# Tuning a nanobody against a DUF1617 family protein

The target was a DUF1617 family protein from Bacillaceae. The site in question was a helical surface with a mix of hydrophobic, polar and charged side chains.

Target sequence: MNVSIKHAYLGQVTSLLFDLALKGKESRHRTRFIKLLTERSQDVEEQRKALAEEHAEKDSDGKPAVENEKYVIVDQQAFHDDYEELLNESFVIDGGDHQEMLKTIKRVLDECDKNFSGQEAVVYDYICEQFEGGDE

Starting nanobody (VHH) sequence: QVQLQESGGGLVQPGGSLRLSCAASGSDFLIYRMGWYRQAPGKQREQVATIVGVDNTKYADSVKGRFTISRDNAKNTVYLQMNSLKPEDTAVYYCNAIFFDKDDKLSESWGQGTQVTVSS

All structures and binding outcomes here were computed from models of the complex, not measured. Residues are numbered sequentially along each chain, without an antibody numbering scheme. Each design was built on the baseline, the best sequence up to that point, and compared with it. The starting nanobody had no reliably modeled pose.

## Design 1: K58R

When K58R was applied to CDR2, predicted binding stayed flat. The change kept the positive charge, and neither version docked convincingly, so there were no contacts to compare. K58 stayed.

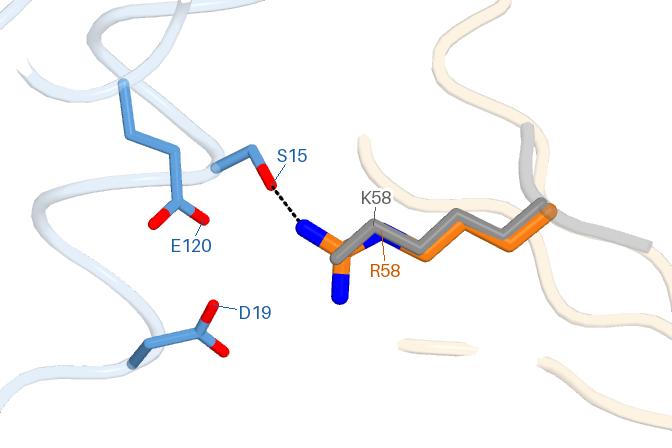
K58R near target S15, D19 and E120, with the old side chain in gray, the new one in orange and the target's residues in blue. Dashes in these pictures mark polar contacts in a single prediction; the text goes by what most predictions agree on, which may be fewer bonds.

## Design 2: L30R

Swapping in L30R left the nanobody a weaker predicted binder. A hydrophobic CDR1 side chain became long and charged, but without a dependable pose the loss could not be traced to a contact. The change was dropped.

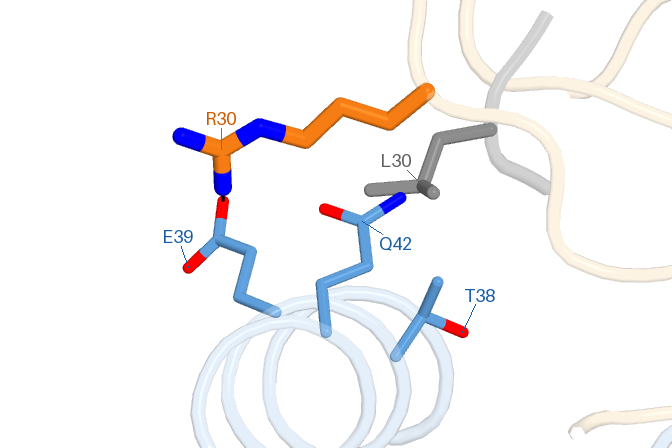
L30R beside target T38, E39 and Q42.

## Design 3: L30W

With L30W, binding was predicted to be compromised. Tryptophan offered a larger, more rigid hydrophobic surface, yet the pose remained uncertain. Leucine was kept.

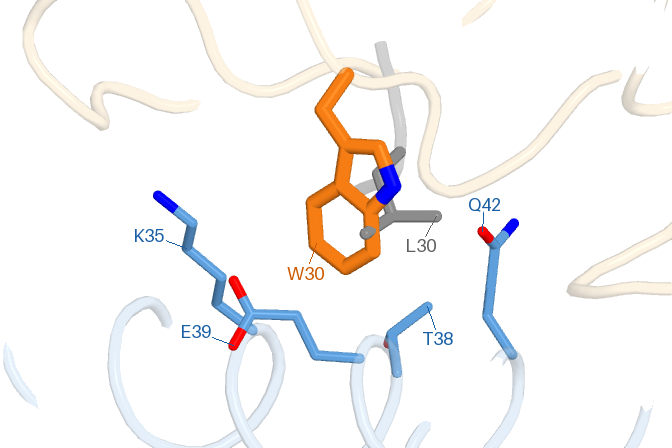
L30W beside target K35, T38, E39 and Q42.

## Design 4: G53Q/F99Y

The model suggested that G53Q/F99Y tightened binding, and a credible pose emerged. In CDR2, Q53 hydrogen-bonded to the backbone of target G11 and to T14, T38 and S41, also packing against those side chains. Glutamine's neutral amide can both donate and accept hydrogen bonds, a natural match for this hydroxyl-rich patch.

Y99, in CDR3, made no consistent target contact, though this design could not separate the two effects. Both changes entered the baseline.

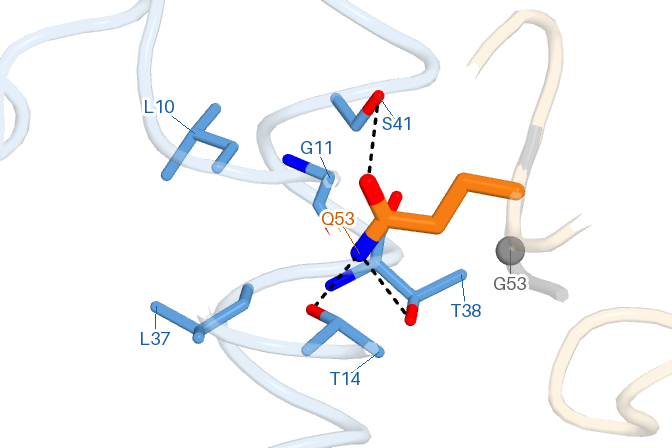
G53Q among target L10, G11, T14, L37, T38 and S41.

## Design 5: I31V/F100L

For I31V/F100L, the predicted advantage went to the baseline. There, I31 in CDR1 had rested on target K35 and T38, and F100 in CDR3 on F18, R30, T31 and I34. With both side chains smaller, the pose became unreliable. Lost packing was a plausible cause, but neither change could be blamed alone. Both were discarded.

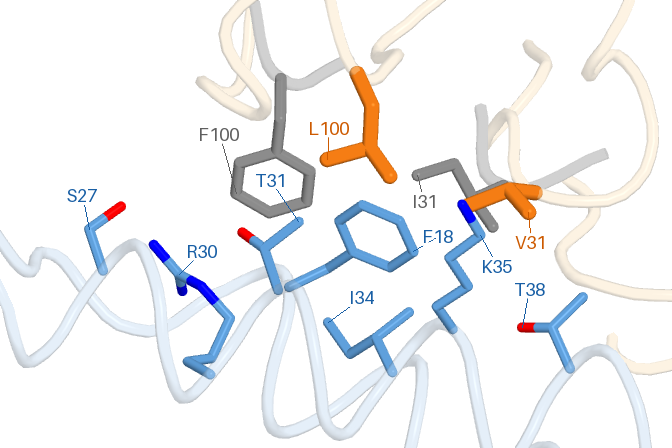
I31V/F100L with target F18, R30, T31, I34, K35 and T38.

## Design 6: Q53P/N56I

Applying Q53P/N56I sent predicted binding sharply down, and no trustworthy pose remained. Proline could not supply the hydrogen bonds of Q53 and may have distorted CDR2. Isoleucine simultaneously replaced N56, which had lain against target G11 and Q12, so their shares of the loss were unclear. The baseline stood.

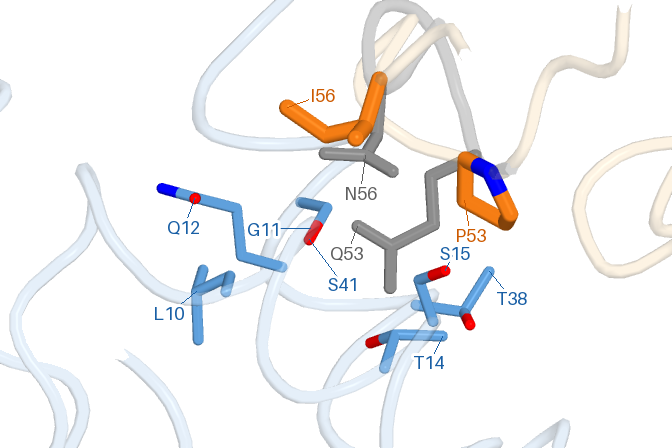
Q53P/N56I near target G11, Q12, T14, T38 and S41.

## Design 7: L30G/Q53E

Swapping in L30G/Q53E gave a weaker predicted binder with no settled pose. Glycine removed the leucine that had packed on target T38 and Q42. Glutamate kept the shape of Q53 but added a negative charge and could not donate a hydrogen bond to the backbone of target G11. Either change could have mattered, and neither was retained.

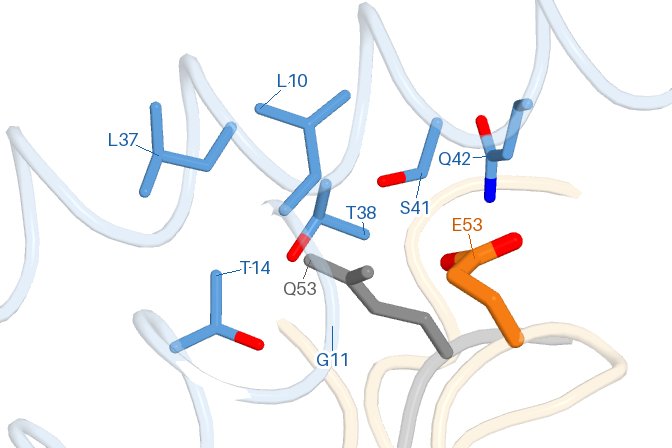
Q53E among target L10, G11, T14, T38, S41 and Q42.

## Design 8: N56F

N56F was predicted to improve binding. Like asparagine, phenylalanine packed on target G11 and Q12, but it also reached S15. Glycine leaves a helix backbone exposed, and a flat ring probably covered that shallow spot better. The gain came even though binder Q53 lost its hydrogen bond to target S41. F56 joined the baseline.

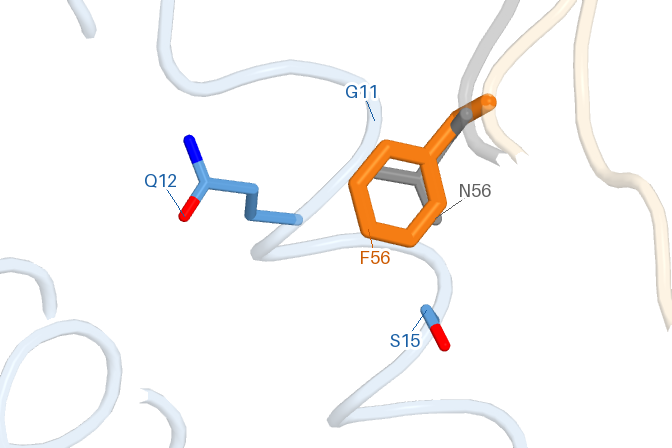
N56F against target G11, Q12 and S15.

## Design 9: Q53G

The modeled complex indicated that Q53G loosened binding. In this baseline, Q53 hydrogen-bonded to target T14 and T38 and to the backbone of L10 and G11, while packing on T14, T38 and S41. Glycine only grazed T38, and a new contact between binder V54 and target S41 did not compensate. This single reversal showed that glutamine contributed in its own right, so it stayed.

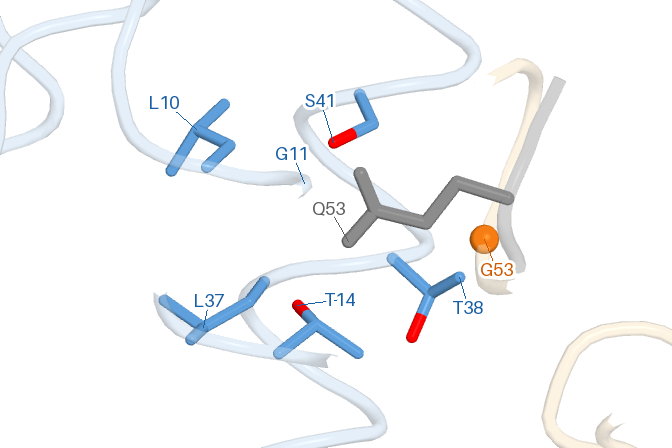
Q53G among target L10, G11, T14, L37, T38 and S41.

## Design 10: F56Y

F56Y against the baseline was a predicted tie. Tyrosine covered the same target residues, G11, Q12 and S15, and binder V52 picked up a contact with G11. The ring appeared to be what counted, since the added hydroxyl brought no evident benefit. F56 remained.

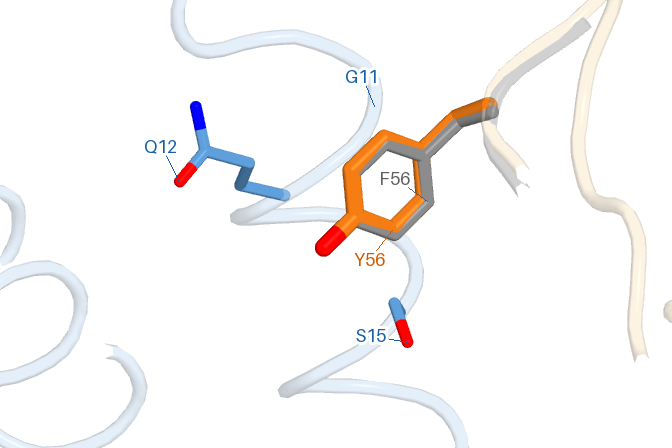
F56Y against target G11, Q12 and S15.

## Design 11: Q53R

When Q53R was introduced, predicted binding fell steeply and the pose was no longer dependable. Arginine can donate hydrogen bonds, but it is longer than glutamine, charged and unable to accept them with its side chain. It probably fitted poorly among target T14, T38 and S41. Q53 was kept.

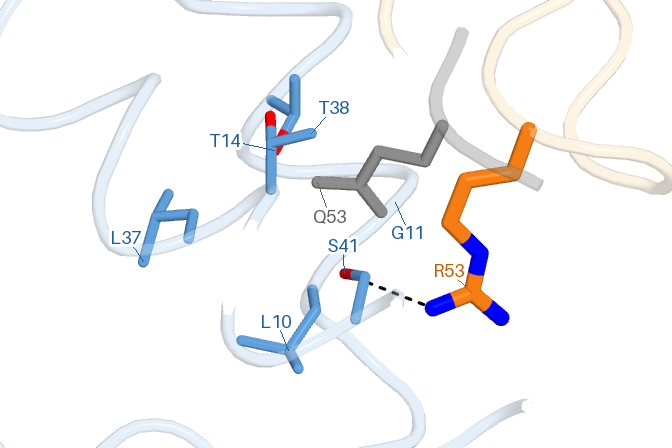
Q53R among target L10, G11, T14, L37, T38 and S41.

## Design 12: Y32R/D103S

Swapping in Y32R/D103S weakened the nanobody's predicted binding. In CDR1, Y32 had only brushed target F18, whereas R32 packed on T14, F18 and I34. In CDR3, D103 had marginally touched target R28, and S103 found no steady partner.

The pose also shifted. Binder V52 traded target T14 for G11, F100 gained T38 and D104 gained K35, while I31 left K35 and Q53 lost its bond to the G11 backbone. Placing a charge beside hydrophobic F18 and I34 may have been costly, but the paired changes and the movement obscured the cause. Neither was adopted.

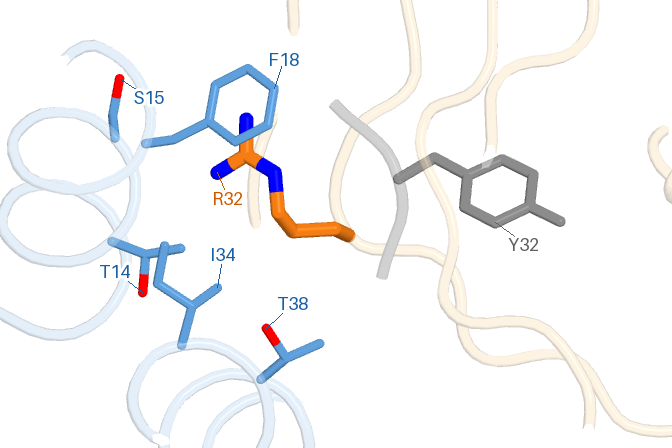
Y32R near target T14, S15, F18, I34 and T38.

## Design 13: F100L

F100L alone was predicted to compromise binding. Phenylalanine had spanned target F18, T31, I34 and K35, while leucine reached only T31. Binder V52 gained target G11 without rescuing the design. The broad ring seemed necessary to cover this patch, which could also account for some of the loss in design 5. F100 stayed.

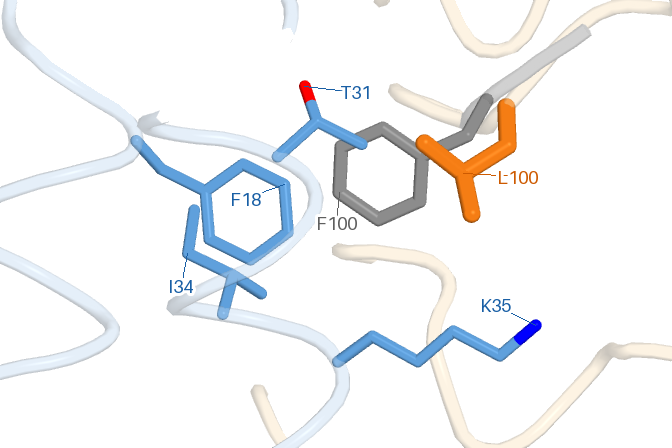
F100L beside target F18, T31, I34 and K35.

## Design 14: Q53G/F56N

Modeling suggested that Q53G/F56N loosened binding. G53 again gave up the glutamine's hydrogen bonds and hardly met target T38. N56 packed on target G11 and bonded to its backbone, but lacked the ring's reach to Q12 and S15. Binder L30 moved from target Q42 to E39, and V54 gained S41 and Q42. The baseline was unchanged.

This design differed from the start only by F99Y yet had a defined pose, hinting that Y99 helped indirectly.

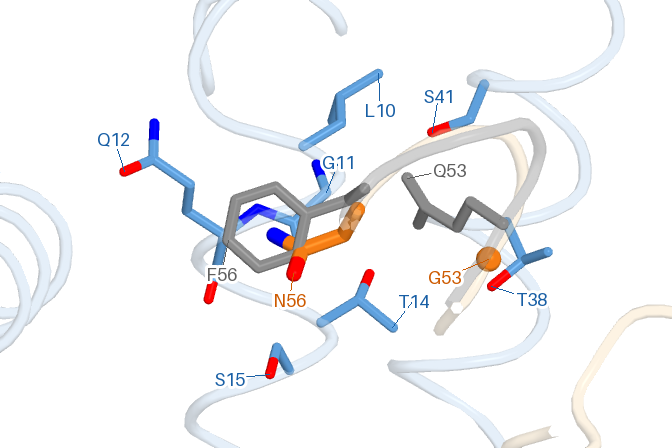
Q53G/F56N near target G11, Q12, T14, S15, T38 and S41.

## Design 15: Y32P

For Y32P, a large predicted advantage went to the variant. Where tyrosine had just skimmed target F18, proline packed on both F18 and T38. Binder L30 gained target K35 and E39, and V52 gained G11. Meanwhile, binder I31 left target K35, R33 lost a salt bridge with D19, and Q53 lost its bond to the G11 backbone.

These mixed contacts did not fully explain so large a gain. Proline's compact, nonpolar ring may have seated better than tyrosine or arginine while holding CDR1 in a favorable shape. P32 entered the baseline.

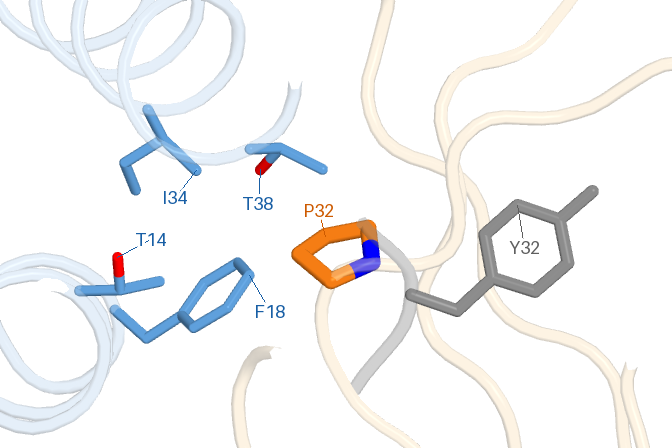
Y32P near target T14, F18, I34 and T38, with the earlier binder overlaid on the variant's pose.

## Design 16: K58R

With K58R applied to this baseline, predicted binding held level. K58 formed a salt bridge with target E120. Arginine preserved it, added another with D19 and hydrogen-bonded to S15. The extra contacts brought no clear gain, perhaps because exposed polar groups are already well satisfied by water. K58 was retained.

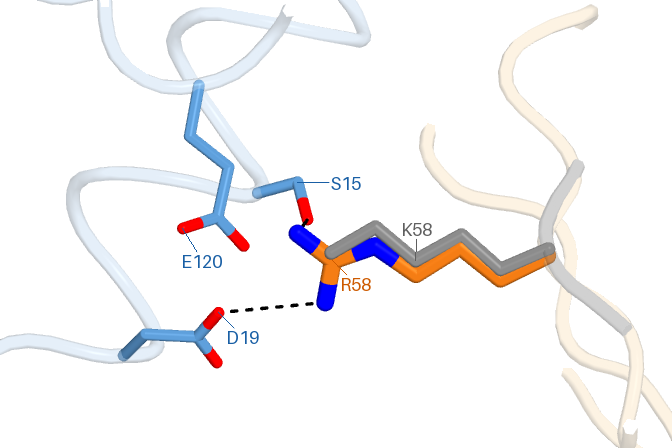
K58R with target S15, D19 and E120.

## The resulting nanobody

The best overall was design 15, carrying Y32P/G53Q/N56F/F99Y. It had a confidently modeled interface and far better predicted binding than the start.

Final sequence: QVQLQESGGGLVQPGGSLRLSCAASGSDFLIPRMGWYRQAPGKQREQVATIVQVDFTKYADSVKGRFTISRDNAKNTVYLQMNSLKPEDTAVYYCNAIYFDKDDKLSESWGQGTQVTVSS

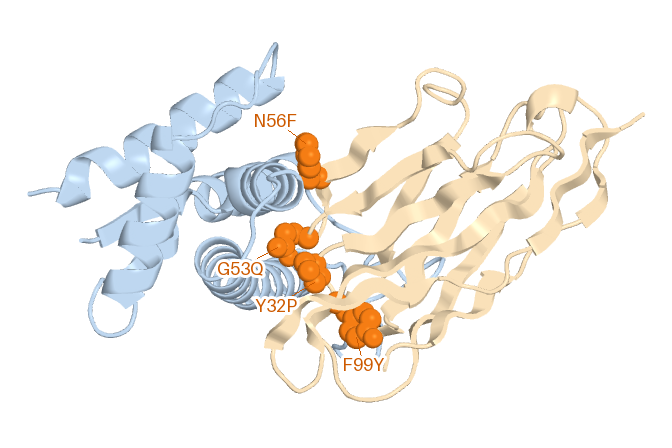
The whole final complex, with the target in pale blue, the binder in pale orange and the side chains that differ from the start as orange spheres.

## What this target wants from a binder

In CDR2, the predictions favored glutamine at 53, hydrogen-bonding to target T14 and T38, and an aromatic ring at 56 over G11, Q12 and S15. Binder V52 and V54 added flanking packing. Lysine or arginine at 58 paired with target E120, although neither was compared with an uncharged residue.

Around target F18, they favored nonpolar side chains of the right shape: proline at 32 and phenylalanine at 100, the latter finally resting on T31, I34 and K35. Binder I98 and L106 also packed on F18, D104 formed a salt bridge with K35, and L30 lay along K35, T38, E39 and Q42.

The predictions argued against glycine or arginine at 53, leucine at 100, and arginine or tryptophan at 30. Proline and glutamate at 53 and arginine at 32 were also suspect, but were tried only alongside other changes. Overall, the models favored side chains that matched the local shape and polarity, and extra contacts alone did not ensure a gain.